# Fitting a minibinder to a sigma factor's mixed surface

How do you cover an oily patch of protein when charged side chains run through and around it? Burying leucines and methionines is usually favorable, but neighboring arginines and lysines are costly to take out of water unless they find polar partners. That is the problem posed by this site on a sigma-70 family RNA polymerase sigma factor from Chitinophaga.

The target sequence, possibly one domain of the protein: MVMRDLFKRWQQGDEKAFREIFDTYWHSVFTILAQLTGSEADAEELAQDIFCSLWERKDLLLLQGELSHYLHRAAKIKAMQYHRNNSRRNAISVIEPGIAISSPLQYKELEIDLSQAIDLLKEPAREIFLLSHSRQLTQKEIAERTGVSVSMIKYHMTHTRHLLKKKLKHHL

The starting design, a helical minibinder of 69 residues: NDDDDEEEEEILKLLEDIFDDIANDPKLTKEQKIEKGKYQFIKFYLLFGDEVDLKNLLKIKKNFLKKIQ

This is the structural model for those sequences.
Amino acid sequence: MVMRDLFKRWQQGDEKAFREIFDTYWHSVFTILAQLTGSEADAEELAQDIFCSLWERKDLLLLQGELSHYLHRAAKIKAMQYHRNNSRRNAISVIEPGIAISSPLQYKELEIDLSQAIDLLKEPAREIFLLSHSRQLTQKEIAERTGVSVSMIKYHMTHTRHLLKKKLKHHL
Amino acid sequence: NDDDDEEEEEILKLLEDIFDDIANDPKLTKEQKIEKGKYQFIKFYLLFGDEVDLKNLLKIKKNFLKKIQ
Repeated sequence: MVMRDLFKRWQQGDEKAFREIFDTYWHSVFTILAQLTGSEADAEELAQDIFCSLWERKDLLLLQGELSHYLHRAAKIKAMQYHRNNSRRNAISVIEPGIAISSPLQYKELEIDLSQAIDLLKEPAREIFLLSHSRQLTQKEIAERTGVSVSMIKYHMTHTRHLLKKKLKHHL
Repeated sequence: NDDDDEEEEEILKLLEDIFDDIANDPKLTKEQKIEKGKYQFIKFYLLFGDEVDLKNLLKIKKNFLKKIQ
């Protein structure tokens, strides 16, 4: 059964469909939140908020793609909001969990690891990445410079992002 | 597609808000603001790169760096 169909069953009044959604996705949503927040207790609360919001948006949400993609995006957004909210709270107060996360050495470690990962990219992926990020060229402009088709540029950019995400996941 | 734009706009707005918090933090030096901004940009690119146009992320980073000059 396609998970998008399950959400449509929920919207049509099938209460079992929402329970199936919750049972299917709760663990993956929680895992993303726990990894990104560093707190299982806060991750549980944020996961509950996401599913409560999905319940409340029953008749308002137009699901354009896979439900898993929607929920995992919501988890990533919640985690970034969580860190933002903690940073703002600590600007007013001394109490901040994870204050070492914002240390200058942590940013230096990311820059070193990123530079090393970029240096290991094979051509033409390395050149395409640098032209995109450092020179901010459009895909058409990159194609003209490198002789690589626009479709292959898109492939290389997507593939490189996934490789960097894997190599740098300990910084996320 | 208007719905895809709304999802991207939420992500971009969040990054802009985080950048504003960094830029306006009186406890940070200019160098620390640059480092924190670069860190957040990389996190957003790696986490959300399939959901946002890189050009829009780079524009937000460029505007942030101009603001803290």

Every structure here is a computer model, and every effect on binding is predicted from those models, not measured. Each step makes one or more replacements in the incumbent, the best binder so far, and is compared with it.

## Step 1: Positions 48 and 51

Changing phenylalanine 48 to glutamate and glutamate 51 to tyrosine is disfavored by the calculation. On the binder's second helix, Phe48 lies against the target's Lys76, Ile77 and Met80, whereas Glu48 reaches only Met80. Tyr51 stays beside target Arg73 but gives up the salt bridge to Lys76. Either the lost nonpolar cover or the lost charge pair could be responsible, and neither replacement is kept.

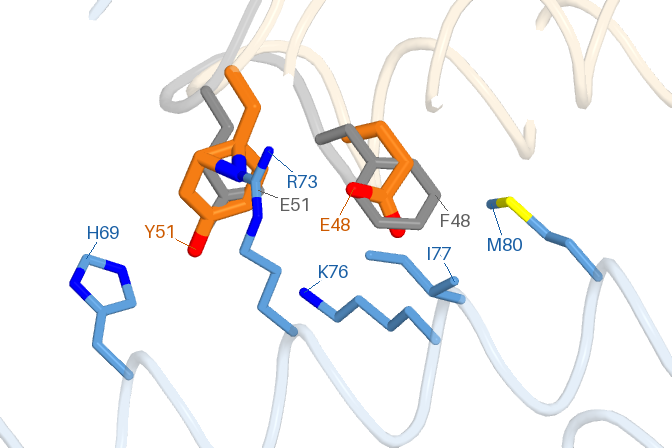
Phenylalanine 48 to glutamate and glutamate 51 to tyrosine, with old side chains in gray, new ones in orange, and target residues including Arg73, Lys76 and Met80 in blue. These views use one predicted model apiece and draw its polar contacts as dashes; the text counts only contacts that most of the models share.

## Step 2: Positions 21, 35, 46 and 48

With aspartate 21 to serine, glutamate 35 to glutamine, leucine 46 to isoleucine and phenylalanine 48 to valine, predicted affinity decreases sharply. The variant has no reliable placement, so only the old contacts offer clues. Asp21 pairs with target Arg84 and Arg88, and Glu35 with target Lys108; both charges disappear. Isoleucine and valine also branch close to the backbone, which may spoil the second helix's hydrophobic fit.

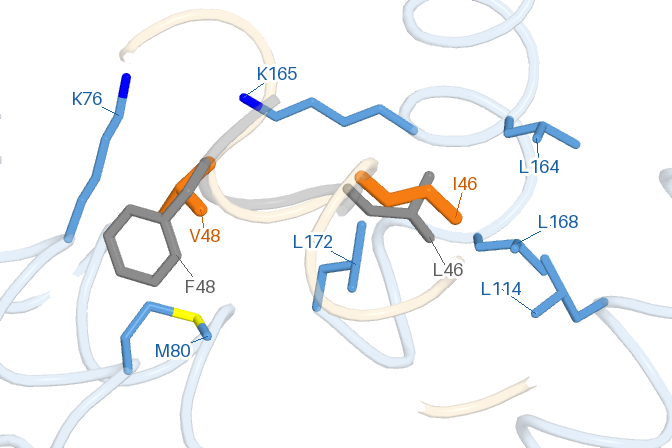
Leucine 46 to isoleucine and phenylalanine 48 to valine, near target Met80, Leu164, Leu168 and Leu172.

## Step 3: Positions 7 and 21

Glutamate 7 to arginine, together with aspartate 21 to asparagine, comes out far behind in the prediction, with no dependable binding geometry. In the incumbent, these first-helix acids form salt bridges, Glu7 with target Arg73 and Asp21 with target Arg84 and Arg88. Reversing one charge and erasing the other plausibly leaves the helix ill matched to an arginine-rich surface.

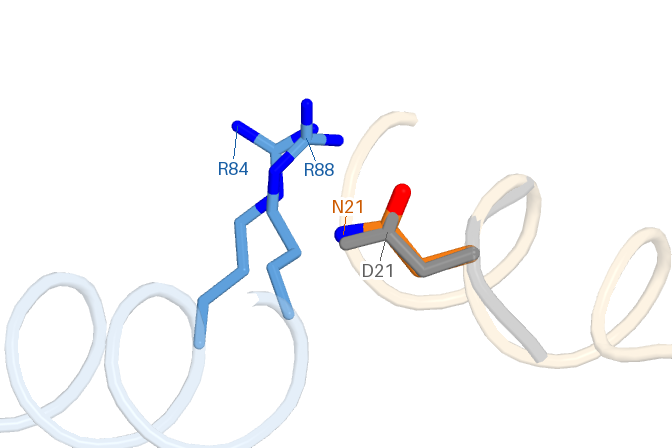
Aspartate 21 to asparagine, laid onto the incumbent's pose beside target Arg84 and Arg88.

## Step 4: Positions 1 and 50

The combination of asparagine 1 to tyrosine and aspartate 50 to alanine is predicted to be strongly deleterious, and the complex becomes uncertain. Asn1, at the binder's tip, only grazes target Gln64, while Asp50 forms a salt bridge with target Arg161. Alanine cannot supply that bridge, making it the likelier culprit, though it is not tested alone.

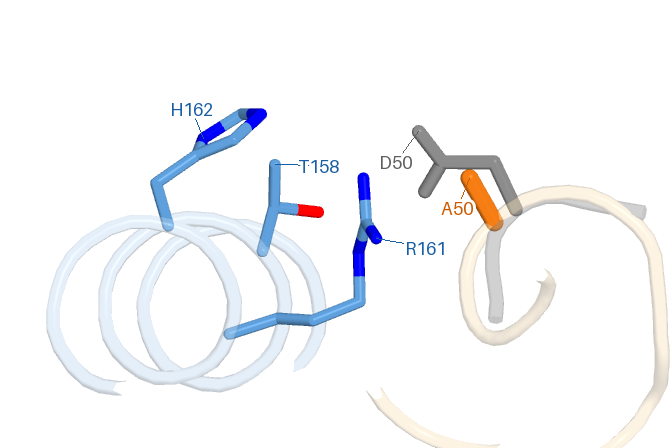
Aspartate 50 to alanine, with target Thr158, Arg161 and His162.

## Step 5: Position 43

A single replacement, lysine 43 to aspartate, is heavily disfavored by the calculation. Lys43 rests against target Met80 and Leu172, a reminder that most of a lysine side chain is hydrocarbon. The variant cannot be placed with confidence, but short, charged aspartate is probably a poor companion for these nonpolar neighbors.

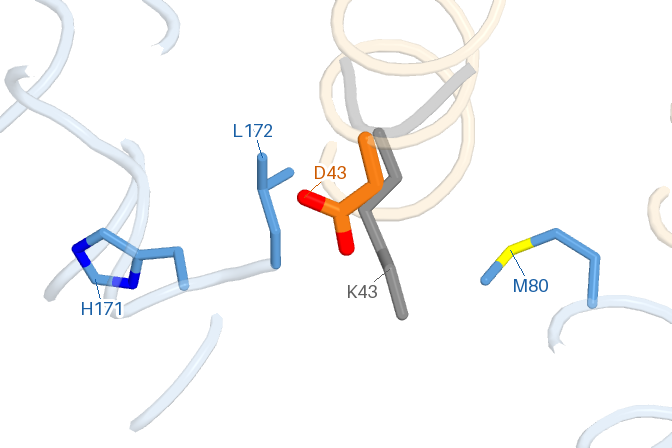
Lysine 43 to aspartate, superimposed on the incumbent's pose near target Met80, His171 and Leu172.

## Step 6: Position 46

Changing leucine 46 to methionine causes a large decrease in predicted affinity. Leu46 nestles among target Leu164, Lys165, Leu168 and Leu172, and its backbone hydrogen-bonds to Arg161. Met46 retains only Leu168 and Leu172. The binder shifts, and its Tyr39 loses a hydrogen bond to the backbone of target His171. Since both side chains are hydrophobic, this pocket seems to select for leucine's compact, forked shape.

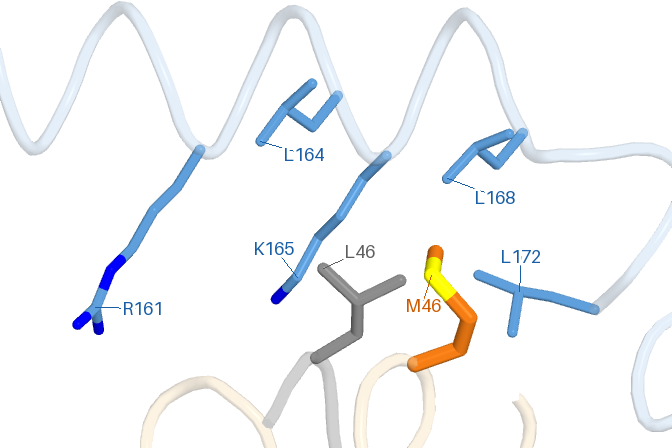
Leucine 46 to methionine, among target Arg161, Leu164, Lys165, Leu168 and Leu172.

## Step 7: Positions 2, 14, 45 and 51

This step combines aspartate 2 to proline, leucine 14 to lysine, tyrosine 45 to tryptophan and glutamate 51 to asparagine, and it falls far behind in the prediction. Trp45 keeps tyrosine's target partners, Phe129, His133 and Arg161, and adds Met157. However, the binder moves, Lys14 loses target Gln81, Asn51 leaves target Arg73 and Lys76, and binder Glu7 loses its salt bridge. Position 2 has no lasting contact either way. Any local gain appears outweighed by losses elsewhere.

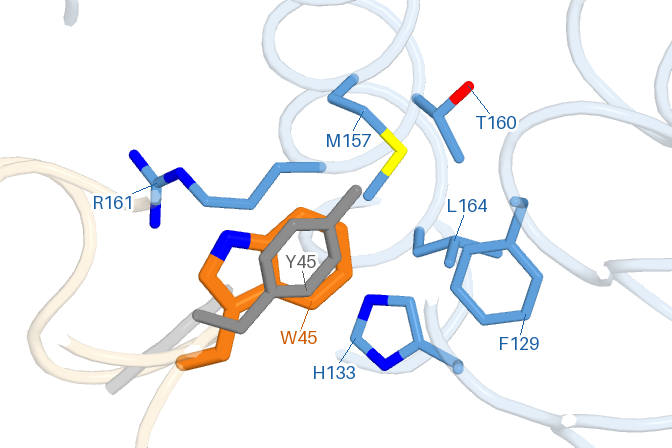
Tyrosine 45 to tryptophan, beside target Phe129, His133, Met157 and Arg161.

## Step 8: Position 42

Isoleucine 42 to leucine is predicted to be roughly neutral. Either isomer reaches from the second helix to target Leu110 and Leu114, suggesting that this patch accepts both branching patterns. The starting design remains the incumbent.

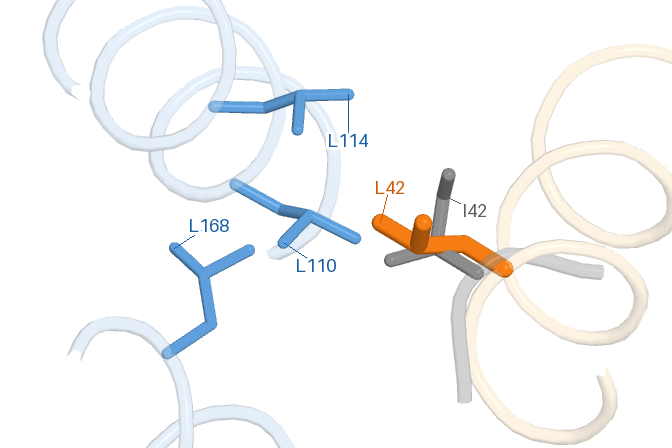
Isoleucine 42 to leucine, with target Leu110, Leu114 and Leu168.

## Step 9: Position 55

Lysine 55 to aspartate is favored by the calculation. On the third helix, Lys55 has no consistent partner, but Asp55 sits against target Thr138 and hydrogen-bonds to the backbone of Gln139. A short carboxylate is a good acceptor for a backbone NH, which probably explains the gain. Other contacts rearrange too, with binder Leu54 moving from target His133 to Met157. Asp55 is carried forward.

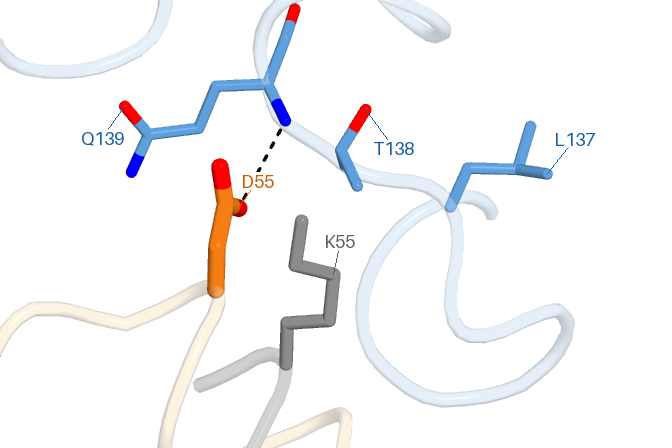
Lysine 55 to aspartate, next to target Leu137, Thr138 and Gln139.

## Step 10: Positions 7 and 51

With glutamate 7 to phenylalanine and glutamate 51 to phenylalanine, predicted affinity increases. Their salt bridges to the target's Arg73 and Lys76 region give way to packing as the binder repositions: Phe7 meets target Leu36, Lys76 and Met80, and Phe51 meets target Gln35 and Leu36. Meanwhile, binder Glu10 takes over pairing with Arg73. The rings seem to bury nonpolar surface without stranding that arginine. They share the credit, and both join the incumbent.

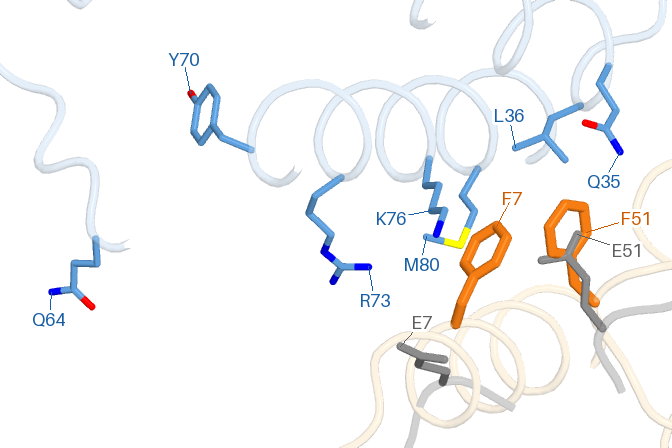
Glutamate 7 to phenylalanine and glutamate 51 to phenylalanine, near target Gln35, Leu36, Arg73, Lys76 and Met80.

## Step 11: Positions 14, 54, 55 and 62

Leucine 14 to tyrosine, leucine 54 to phenylalanine, aspartate 55 to asparagine and lysine 62 to aspartate are together predicted to be highly deleterious. Tyr14 keeps target Met80 and Arg84 and adds His83, while Phe54 trades target Met157 for Ser132 and His133. Asn55 loses aspartate's hydrogen bonds to target Gln139, and Asp62 finds no steady partner. Releasing the Gln139 region is a plausible cause, though the bulkier rings may contribute.

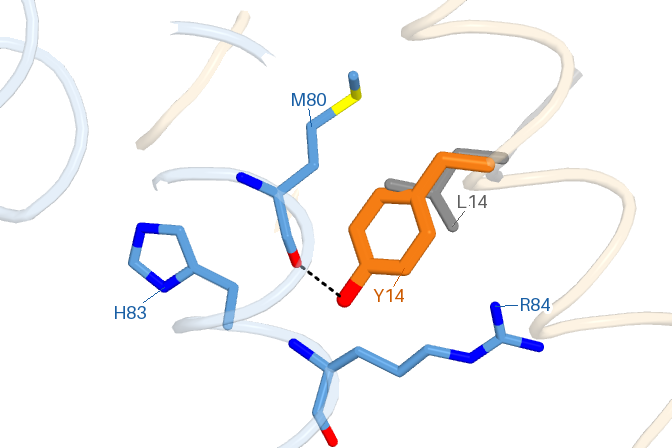
Leucine 14 to tyrosine, with target Met80, His83 and Arg84.

## Step 12: Position 51

Phenylalanine 51 to leucine comes out behind in the prediction. The ring spans target Gln35 and Leu36, but leucine reaches only Leu36. The binder also shifts, separating its Phe7 from target Met80 and its Glu10 from target Arg73. Phenylalanine's breadth may help seat the first helix as well, and Phe51 stays.

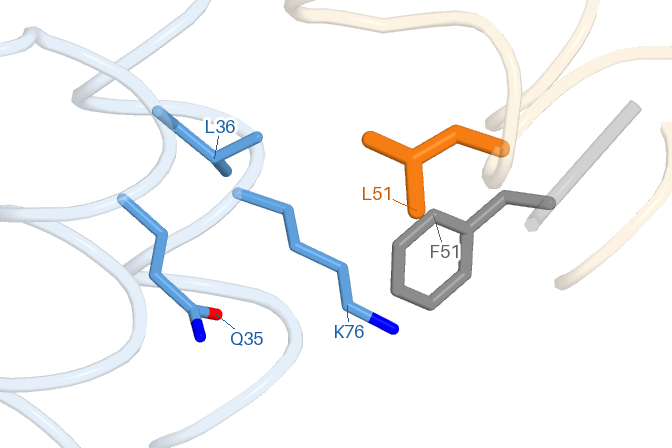
Phenylalanine 51 to leucine, beside target Gln35, Leu36 and Lys76.

## Step 13: Positions 47 and 54

Pairing leucine 47 to glutamate with leucine 54 to aspartate leaves predicted affinity about unchanged. Leu47 lies against target Thr37 and Leu172, whereas Glu47, in a shifted complex, makes only glancing contacts. Asp54 exchanges packing against target Met157 for a salt bridge to Arg161. A loss and a gain may cancel, or both may be small. Neither replacement is adopted.

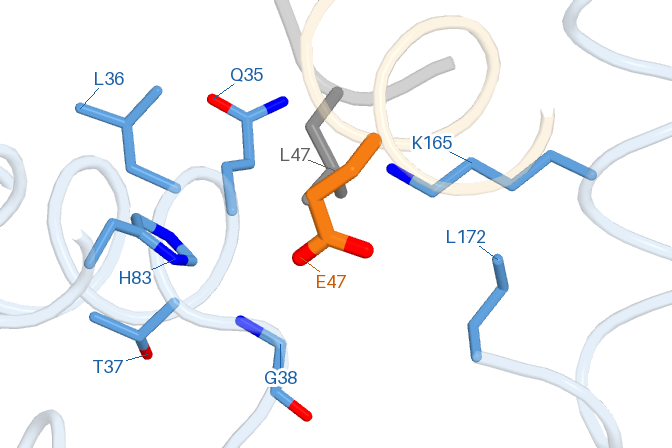
Leucine 47 to glutamate, among target Leu36, Thr37, His83, Lys165 and Leu172.

## Step 14: Positions 17 and 36

The calculation is essentially indifferent to nothing but the sum of a step's replacements, and here these are aspartate 17 to glutamate and lysine 36 to glycine, which come out about level with the incumbent. Glu17 preserves the salt bridge to target Arg84. Gly36 loses target Tyr107, but binder Lys38 now touches that ring, perhaps compensating. The incumbent stands.

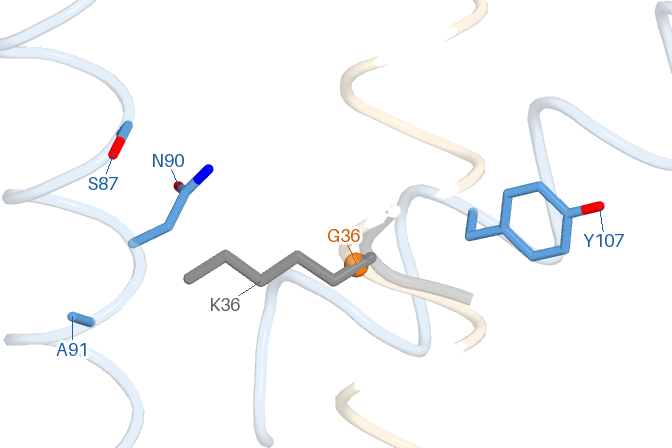
Lysine 36 to glycine, near target Ser87, Asn90, Ala91 and Tyr107.

## Step 15: Positions 35, 48, 54 and 60

Glutamate 35 to glutamine, phenylalanine 48 to leucine, leucine 54 to glutamate and isoleucine 60 to valine together come out ahead in the prediction. Glu54 keeps target Met157 while adding a salt bridge to Arg161 and a hydrogen bond to His133; being longer than aspartate may let it combine these roles. Leu48 holds target Leu36 and His83 and adds Met80. Binder Gln35 retains the hydrogen bond to target Ser103, and position 60 stays out of steady contact. All four are kept, with their individual contributions unresolved.

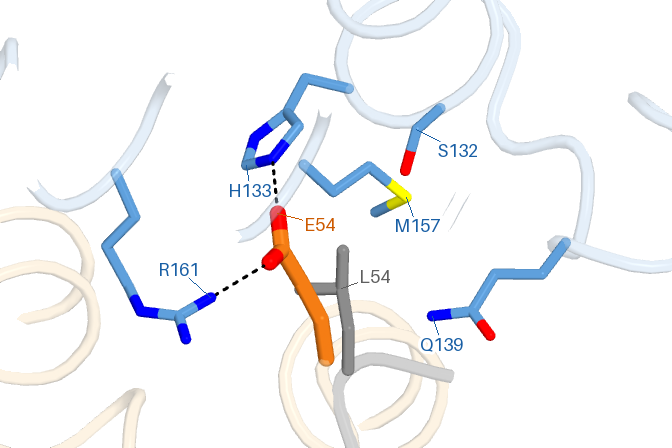
Leucine 54 to glutamate, with target His133, Met157 and Arg161.

## Step 16: Positions 17, 50, 51 and 53

After aspartate 17 to arginine, aspartate 50 to isoleucine, phenylalanine 51 to tyrosine and aspartate 53 to alanine, predicted affinity decreases steeply, and no trustworthy arrangement emerges. Asp17 and Asp53 only brush the target, but Asp50 bridges to target Arg161 and hydrogen-bonds to His162. Its removal is suspect, as in step 4, although a new hydroxyl near target Leu36 or a positive charge near target Arg84 could also hurt.

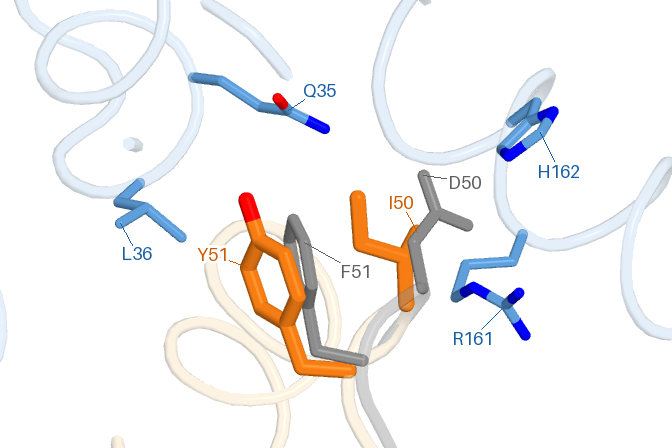
Phenylalanine 51 to tyrosine and aspartate 50 to isoleucine, overlaid on the incumbent's pose with target Gln35, Leu36, Arg161 and His162.

## Step 17: Position 35

Changing the binder's glutamine 35 to isoleucine is predicted to be about neutral. A hydrogen bond to target Ser103 gives way to nonpolar contact with Tyr107, and binder Tyr39 loses touch with target Gln106. The exchange appears even, and glutamine stays.

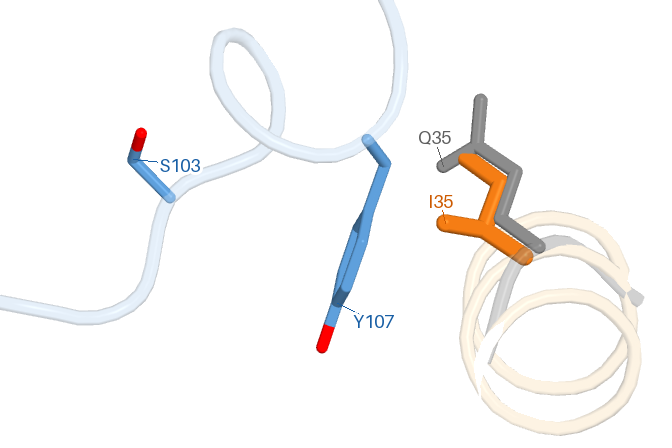
Glutamine 35 to isoleucine, beside target Ser103 and Tyr107.

## What this target wants from a binder

The best design is the one from step 15, which comes out far ahead of the start in the prediction. It carries the replacements Phe7, Gln35, Leu48, Phe51, Glu54, Asp55 and Val60.

Its sequence: NDDDDEFEEEILKLLEDIFDDIANDPKLTKEQKIQKGKYQFIKFYLLLGDFVDEDNLLKVKKNFLKKIQ

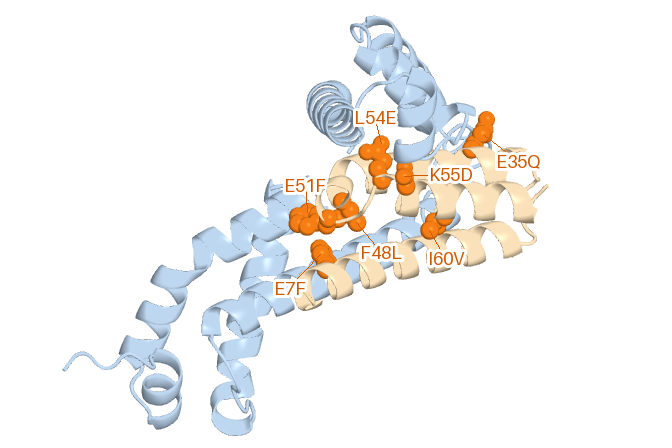
The final complex, with the target in pale blue, the binder in pale orange, and side chains that differ from the start as orange spheres.

The predictions favor a hydrophobic center on the binder's second helix. Leucine at 46 fits among target Leu164, Leu168 and Leu172, and either isoleucine or leucine at 42 covers target Leu110 and Leu114. Alongside them, binder Tyr39 meets target Tyr107, and binder Tyr45 meets target Phe129 and His133. For the target's Leu36 and Met80 patch, the favored design uses phenylalanines at 7 and 51 and leucines at 14 and 48, though only position 51 is tested alone.

Around this center, the predictions favor well-placed acids: Asp55 at the backbone of target Gln139 and, on evidence from combined replacements, Asp50 and Glu54 at target Arg161 and Asp21 at target Arg84. Position 35 is comparatively tolerant.

The calculations argue most directly against aspartate at 43, methionine at 46 and leucine in place of Phe51. Every variant lacking Asp21 or Asp50 also falls far behind, so the predictions favor covering the nonpolar patches while keeping acidic partners for the target's nearby arginines.